# Side-chain replacements in a minibinder against 3-hydroxyacyl-ACP dehydratase

A glutamate on a helix, its charge set beside a patch of leucine and isoleucine side chains, is the most distinctive residue of this site. It belongs to the target, a 3-hydroxyacyl-ACP dehydratase from Saprospiraceae, and the binder is a helical miniprotein of 83 residues. All structures and binding outcomes here are computed predictions, untested by experiment.

Target sequence: MIDQERIFDLIPQRQPIVLVDVLEQADEEITRSRYKIDKQSILCKNEVFSESGLLENVAQTAAAGIGYQCKIKKISIPIGFIASIKDIKILSLPKVEEEIITEVKVINQIMNISVIHGRVTLNGKEILSCEMQIIIQN

Starting binder: MSKKEKERLRKIILNFFEERFKAYVLQLKAQGLSKKEIKKKGFSFLNRYAKAVKESGFVDKSFRAEIKKVIKKLKKGLIALLF

Computed backbone of the complex, before any changes:
């Protein structure tokens, strides 16, 4: 378990745009995070967390997983850019104070390209899934 | 997937990238960076994003054109910040 204070060692994002509270698991294949929707979040409107918020939470969970693996291996954490998002399925949007669980799986990695699958659940039910292609740039 | 669903998902993706960039700029402001530094880092972010999209090969020609329009809009907004 990795609390938010240590999350800042894994990703470059800082408040007010940090959308990950805890990493429950971070191995080479799976990263899992928790996030309680903050009422002060700029990605909330009328107490509802946006599609962009969910996608950003997936992106930050993926980045945190990569960052954690780099820290264990004692190598520099790279800069990554999301080049594409595919197969987006959005079933519902969470409200302020609800807690989401996000699971990112590495599907494929070839050279500087990483393909990940993200799945977000609320109360045990899937609310979003997608695939992201991340380009690593130095 | 229907044409309408595809267009809806593309709008979600474009809005996500726009919001991601705006959040990046907001973070730079919160860190106390000067307008000049924010402009420099913001253009670098958008140029790197454009490069990543071009290199991916996963985005078709029409969607790349839409992304380029969003990038141009965001660059104009960044310039306006510095006037």
């Amino acid at each position: 378990m990795i609390d938010q204070e240590r999350i800042f060692d894994l990703i470059p994002q800082r408040q007010p745009i940090v959308l990950v509270d805890v990493l429950e698991q971070a191995d080479e294949e799976i990263t899992r995070s928790r996030y309680k929707i903050d009422k002060q979040s700029i990605l909330c409107k009328n107490e509802v967390f946006s599609e962009s918020g969910l996608l950003e939470n997936v992106a930050q969970t993926a980045a945190a997983g990569i960052g954690y693996q780099c820290k264990i291996k004692k190598i520099s954490i790279p800069i990554g850019f999301i080049a594409s998002i595919k197969d987006i399925k959005i079933l519902s949007l969470p409200k302020v104070e609800e807690e989401i669980i996000t699971e990112v799986k590495v599907i494929n990695q070839i050279m500087n390209i990483s393909v990940i699958h993200g799945r977000v659940t609320l109360n045990g039910k899937e609310i979003l899934s997608c695939e992201m292609q991340i380009i690593i740039q130095n | 997937m229907s044409k309408k669903e595809k267009e809806r998902l593309r709008k979600i993706i474009l809005n996500f990238f726009e919001e991601r960039f705006k959040a990046y700029v907001l973070q730079l402001k919160a860190q106390g960076l000067s307008k000049k530094e924010i402009k420099k880092k913001g253009f670098s972010f958008l140029n790197r994003y454009a490069k990543a999209v071009k290199e991916s090969g996963f985005v078709d020609k029409s969607f790349r054109a839409e992304i380029k329009k969003v990038i141009k809009k965001l660059k104009k907004g960044l310039i306006a910040l510095l006037f």

In the starting model, the binder's first helix lays Phe16 against target Leu55, Glu56, Ile82 and Ile85, while binder Arg20 forms a salt bridge with that glutamate, Glu56. The second helix brings Phe45, Arg48 and Tyr49 against target Phe81. Each mutant is made from, and compared with, the best design so far, called the reference.

## 1. Positions 12, 16 and 20

Changing binder isoleucine 12 to asparagine, phenylalanine 16 to lysine and arginine 20 to tyrosine makes predicted affinity fall sharply. In the reference, Ile12 rests on target Glu51 and Ile90, Phe16 covers the hydrophobic patch, and Arg20 pairs with target Glu56. The mutant cannot be placed reliably, so its contacts are unknown. Losing both nonpolar surface and a charge pair is a plausible cause, but no single replacement can be blamed.

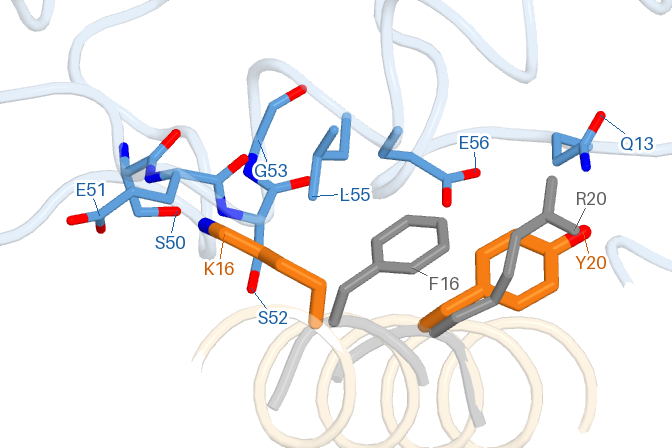
Phenylalanine 16 to lysine and arginine 20 to tyrosine, laid onto the earlier pose, with old side chains gray, new ones orange and target residues, including Leu55 and Glu56, blue. These views use one predicted model apiece and draw its polar contacts as dashes; the description keeps to bonds found in a majority of the models.

## 2. Positions 9, 17 and 58

Binder leucine 9 to aspartate, phenylalanine 17 to methionine and phenylalanine 58 to leucine together leave predicted affinity about level. Asp9 still touches target Ile88, whereas Met17 gives up target Ile82. In the binder's loop, Leu58 keeps target Gln133 and trades Lys86 for Ala83 and Ile113. Binder Tyr49 gains a hydrogen bond to the target's Ile82 backbone, so gains may offset losses.

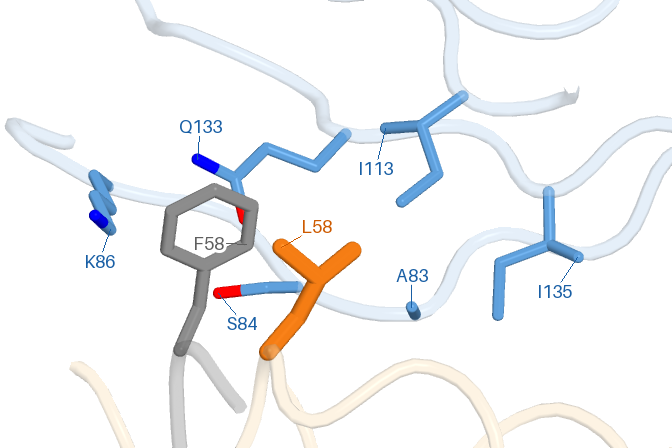
Phenylalanine 58 to leucine, near target Ala83, Lys86, Ile113 and Gln133.

## 3. Position 17

Binder phenylalanine 17 to glutamine, in the first helix, is expected to help. The ring lies against target Ile82, whereas the amide forms a hydrogen bond with that residue's backbone. This strand probably offers a backbone group that benefits from a polar partner, which phenylalanine cannot supply. Although binder Leu26 loosens its contact with target Ile42, the mutant becomes the reference.

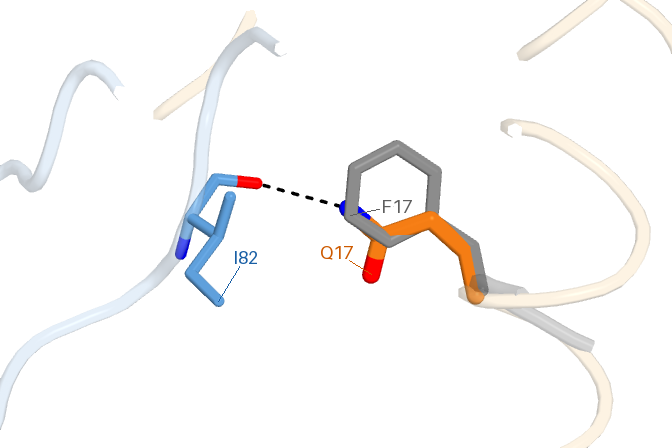
Phenylalanine 17 to glutamine, beside target Ile82.

## 4. Position 77

The calculation is indifferent to binder glycine 77 to aspartate. Neither residue makes a lasting contact with the target from this third-helix position, so the new charge presumably has little to act on.

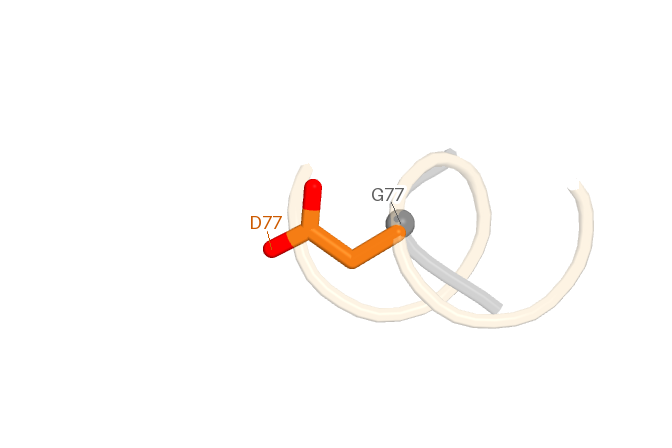
Glycine 77 to aspartate, with no target residue near enough to draw.

## 5. Positions 9, 22 and 49

With binder leucine 9 to aspartate, lysine 22 to asparagine and tyrosine 49 to phenylalanine, predicted affinity hardly moves. Position 9 stays on target Ile88, position 49 stays on target Phe81, and position 22 remains outside the interface. Binder Arg8 and Glu19 gain hydrogen bonds to the target's Ile88 backbone and Ser52, respectively, while the binder's Ser56 backbone loses its bond to target Gln133.

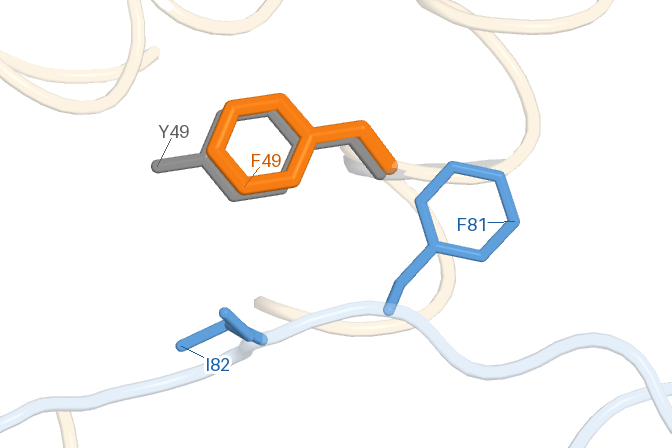
Tyrosine 49 to phenylalanine, beside target Phe81 and Ile82.

## 6. Position 45

Binder phenylalanine 45 to glutamate is expected to hurt. The original ring sits against target Phe81, which the glutamate only grazes. Further along the second helix, the backbones of Arg48 and Ser56 lose their hydrogen bonds to target Gln137 and Gln133. A carboxylate is poor cover for an aromatic ring, and the mismatch may loosen this side of the interface.

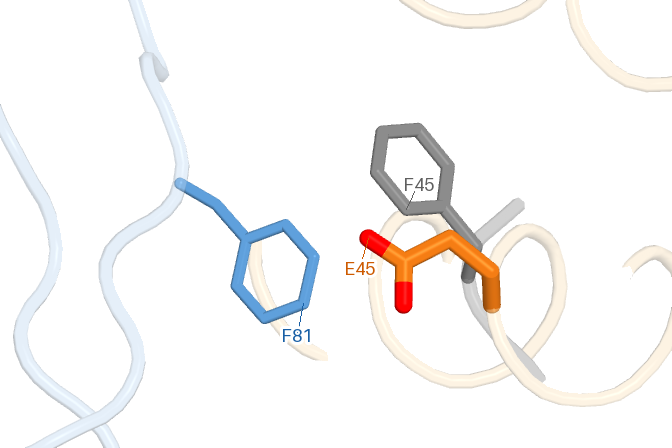
Phenylalanine 45 to glutamate, next to target Phe81.

## 7. Position 33

Binder leucine 33 to phenylalanine has no appreciable effect on predicted affinity. This loop position has no stable contact with the target, and the larger ring creates none.

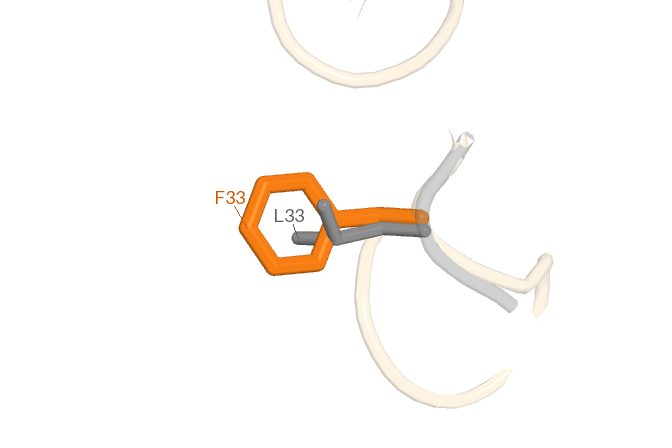
Leucine 33 to phenylalanine, with no target residue within drawing range.

## 8. Position 58

On its own, binder phenylalanine 58 to leucine is neither favored nor disfavored by the calculation. Both side chains lie against target Gln133, which suggests that this loop contact does not require an aromatic ring.

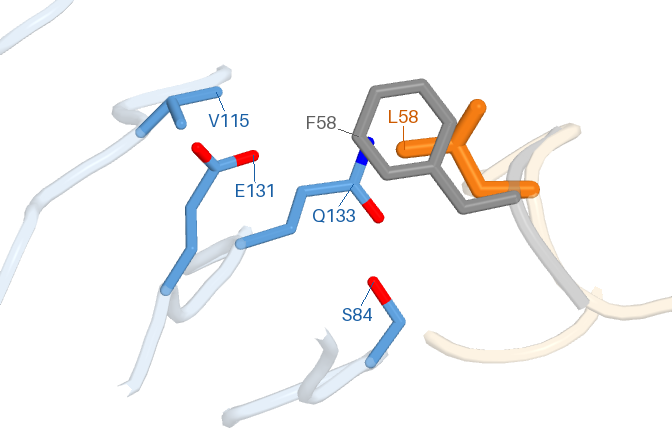
Phenylalanine 58 to leucine, near target Ser84, Val115 and Gln133.

## 9. Position 48

Predicted affinity falls when binder arginine 48 is changed to valine. From the second helix, the arginine lies along target Ile79, Phe81 and Gln137, bonding to Gln137 through both side chain and backbone. Valine retains only Phe81. It is probably too short to span this surface, and its side chain cannot form hydrogen bonds.

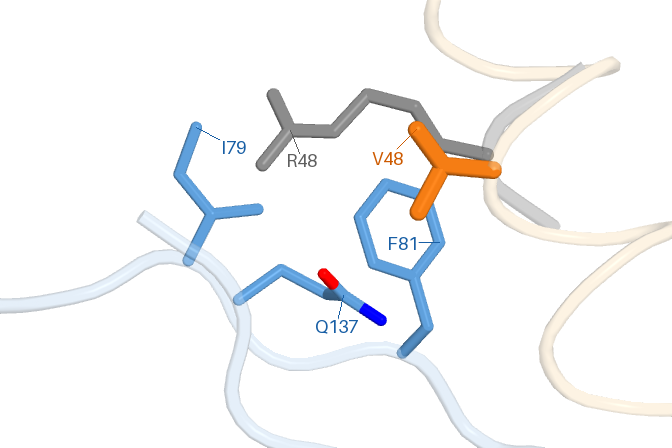
Arginine 48 to valine, with target Ile79, Phe81 and Gln137.

## 10. Position 16

Binder phenylalanine 16 to alanine is strongly disfavored by the calculation. The ring contacts target Ser52, Leu55, Glu56, Ile82 and Ile85, whereas the methyl group merely brushes Ser52 and Glu56. The binder shifts, its Ile13 leaving target Ile88 and its Gln17 losing the bond to target Ile82. The ring appears to fill the space between the target's helix and strand, holding neighboring contacts in register.

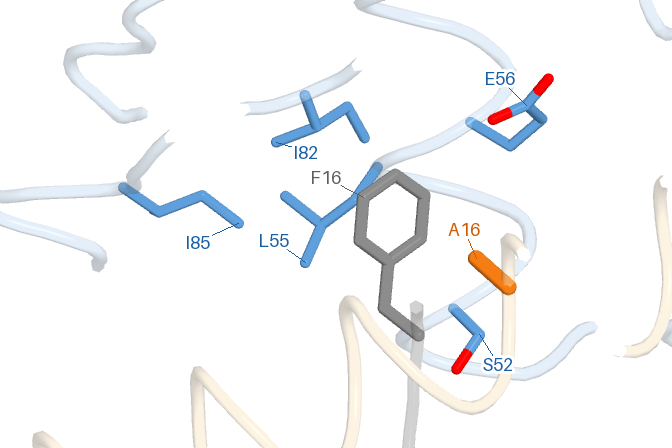
Phenylalanine 16 to alanine, among target Ser52, Leu55, Glu56, Ile82 and Ile85.

## 11. Position 58

Binder phenylalanine 58 to proline brings a large fall in predicted affinity. The loop residue moves from target Gln133 to Ile113. Some contacts form elsewhere, but binder Gln17 and Arg48 lose hydrogen bonds with target Ile82 and Gln137, respectively. Since leucine is tolerated here, proline's constrained backbone is a likelier cause than the missing aromatic ring.

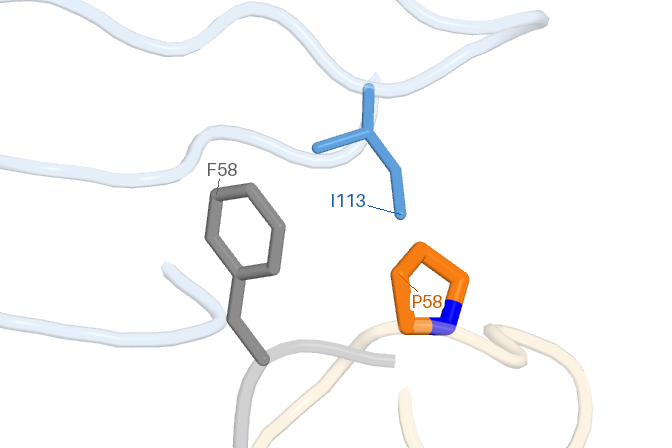
Phenylalanine 58 to proline near target Ile113, with the old binder laid onto the new pose.

## 12. Position 20

Changing binder arginine 20 to lysine is expected to hurt severely. Arginine lies against target Glu56 and forms a salt bridge with it, while lysine only skims target Gln13. The bonds from binder Gln17 to target Ile82 and from the binder's Arg48 backbone to target Gln137 also disappear. Positive charge alone seems insufficient, perhaps because the pairing needs arginine's longer reach and flat guanidinium group.

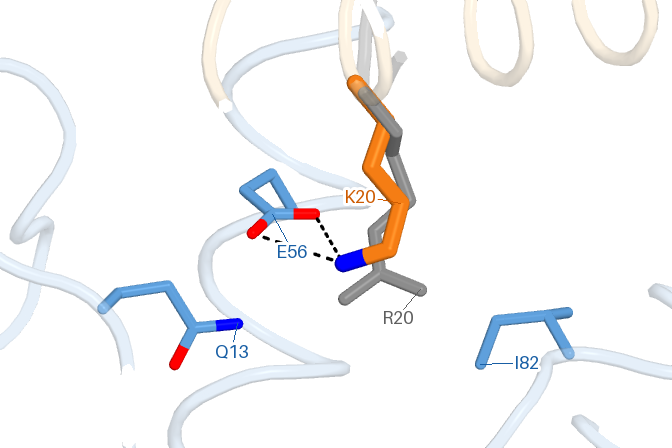
Arginine 20 to lysine, with target Gln13, Glu56 and Ile82.

## 13. Positions 9, 13 and 50

The mutant combining binder leucine 9 to aspartate, isoleucine 13 to threonine and alanine 50 to leucine is predicted to bind about as well as the reference. Thr13 gives up target Ile88 but stays on Ile85 and bonds to its backbone. Binder Asp9 bonds to the backbones of target Asp87 and Ile88, while position 50 remains away from the target. Repulsion between the nearby aspartates and the loss of nonpolar contact may cancel the new bonds.

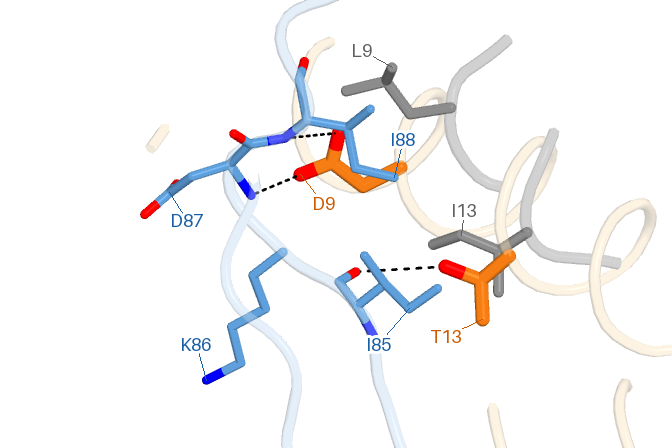
Leucine 9 to aspartate and isoleucine 13 to threonine, along target Ile85, Lys86, Asp87 and Ile88.

## 14. Positions 16, 48 and 58

The calculation disfavors the combination of binder phenylalanine 16 to glycine, arginine 48 to isoleucine and phenylalanine 58 to leucine. Gly16 and Leu58 hold no lasting target contact, Ile48 scarcely reaches target Gln137, and the binder slides into a different pose. The earlier single replacements point toward positions 16 and 48, although this mutant cannot separate their effects.

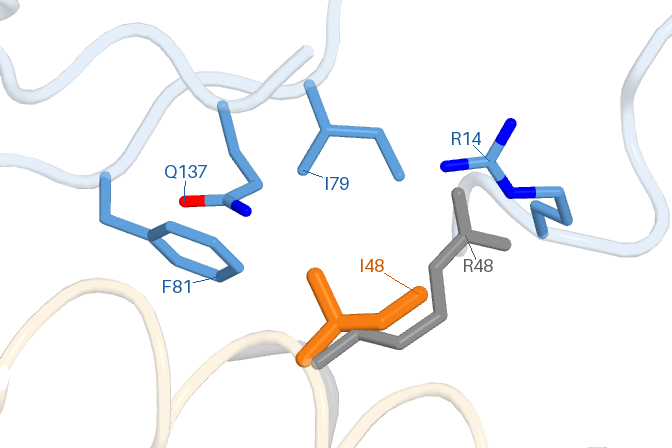
Arginine 48 to isoleucine near target Ile79, Phe81 and Gln137, with the old binder laid onto the new pose.

## 15. Positions 9, 19 and 26

With binder leucine 9 to aspartate, glutamate 19 to aspartate and leucine 26 to valine, all in the first helix, predicted affinity rises. Asp9 keeps the contact with target Ile88. Binder Glu19 lies against target Leu43 and Ser52, whereas the shorter Asp19 leaves Leu43 and adds a hydrogen bond to Ser52. Binder Val26 settles against target Pro16 and Ile42, where leucine only grazes Ile42. The shorter side chains may fit more closely, but none can be credited alone. All three replacements join Gln17 in the new reference.

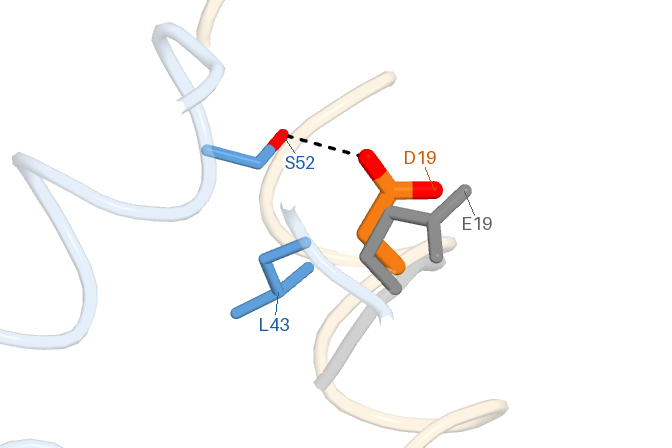
Glutamate 19 to aspartate, beside target Leu43 and Ser52.

## 16. Positions 39, 49 and 64

Binder lysine 39 to valine, tyrosine 49 to phenylalanine and arginine 64 to leucine leave the prediction essentially unchanged. Positions 39 and 64 lie outside the interface, and Phe49 preserves the contact with target Phe81. Binder Ser56 exchanges its hydrogen bonding to target Gln133 for contact with Ile135, with no evident net cost.

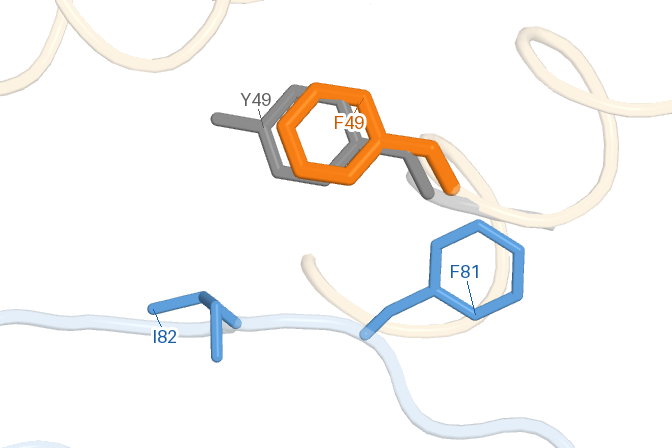
Tyrosine 49 to phenylalanine, with target Phe81 and Ile82.

## 17. Position 49

Made alone, binder tyrosine 49 to phenylalanine is neutral in the calculation. Either ring rests on target Phe81, so the hydroxyl appears dispensable, even though the binder's Ser56 backbone loses its bond to target Gln133.

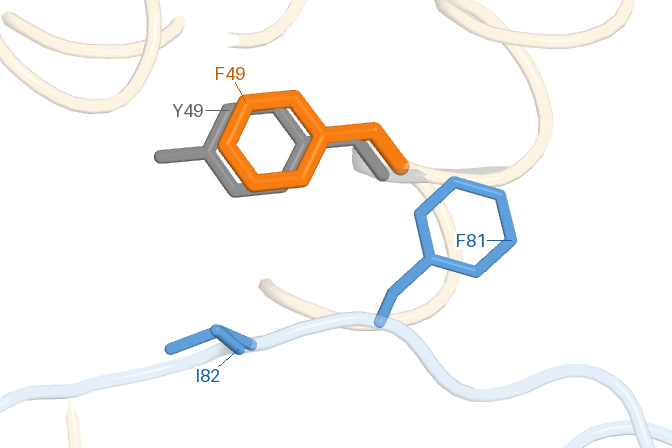
Tyrosine 49 to phenylalanine, near target Phe81 and Ile82.

## 18. Position 36

Predicted affinity holds steady when binder lysine 36 is changed to glutamate. Neither side chain engages the target from this part of the second helix, which probably explains why reversing the charge matters so little.

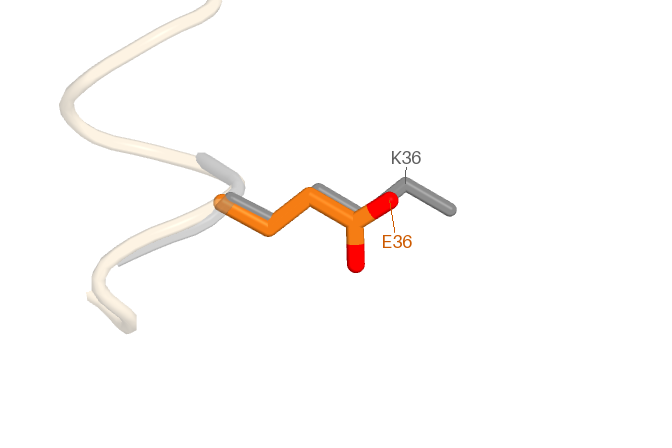
Lysine 36 to glutamate, with no target residue close enough to show.

## 19. Positions 19, 55 and 56

Binder aspartate 19 to phenylalanine, glutamate 55 to isoleucine and serine 56 to aspartate make predicted affinity fall steeply. The original residues form hydrogen bonds with target Ser52, Asn112 and Gln133, respectively, and all these bonds vanish. Instead, Phe19 touches target Leu43, Ser52 and Glu56, Ile55 meets target Ile135, and binder Asp56 bonds to target Ser84 while resting on Ala83 and Gln133. Binder Asn15 also loses its bond to target Ser52. The new contacts apparently fail to repay the lost polar ones, though each replacement's share is unknown.

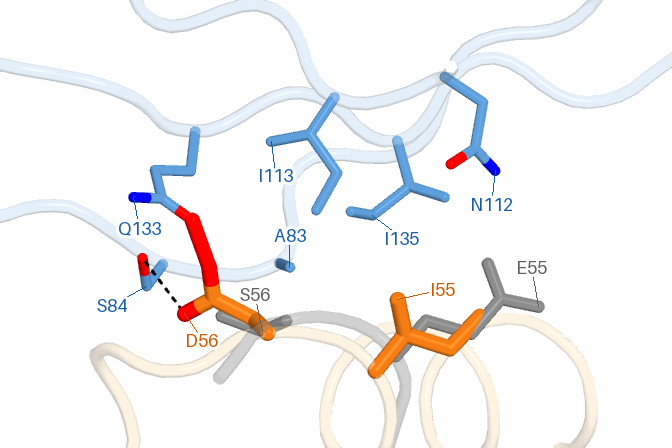
Serine 56 to aspartate and glutamate 55 to isoleucine, near target Ser84, Asn112, Gln133 and Ile135.

## The final design and what the target favors

The best design overall is mutant 15, which is predicted to bind better than the starting binder. It carries leucine 9 to aspartate, phenylalanine 17 to glutamine, glutamate 19 to aspartate and leucine 26 to valine.

Final binder: MSKKEKERDRKIILNFQEDRFKAYVVQLKAQGLSKKEIKKKGFSFLNRYAKAVKESGFVDKSFRAEIKKVIKKLKKGLIALLF

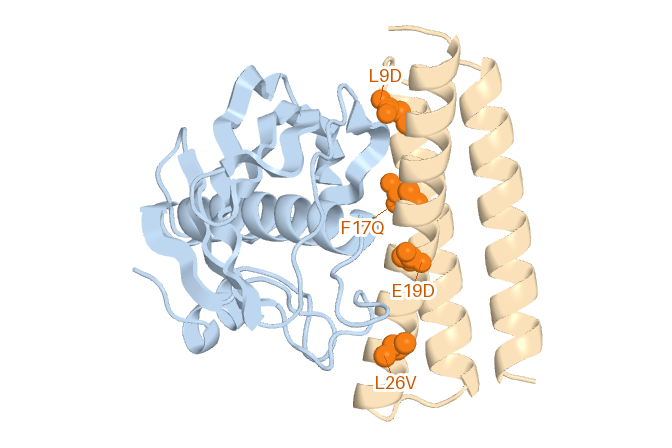
The final complex, with the target pale blue, the binder pale orange and side chains that differ from the start as orange spheres.

On the binder's first helix, the predictions favor a large hydrophobic ring at position 16, against target Leu55, Ile82 and Ile85, and arginine at 20, paired with target Glu56. Glutamine at 17, reaching the target's Ile82 backbone, is the only replacement favored in isolation. Aspartate at 19, bonded to target Ser52, and valine at 26, against target Pro16 and Ile42, are supported only as a group with aspartate at 9.

On the second helix, the predictions favor phenylalanine at 45 against target Phe81, and a long, hydrogen-bonding arginine at 48 that also reaches target Gln137. Binder position 49 accepts tyrosine or phenylalanine, and loop position 58 accepts phenylalanine or leucine.

The calculations argue against a small residue at binder position 16, lysine at 20, glutamate at 45, valine at 48 and proline at 58, and against removing the hydrogen bonds of positions 19, 55 and 56 together. The replacements tried away from the interface leave predicted affinity much as it is.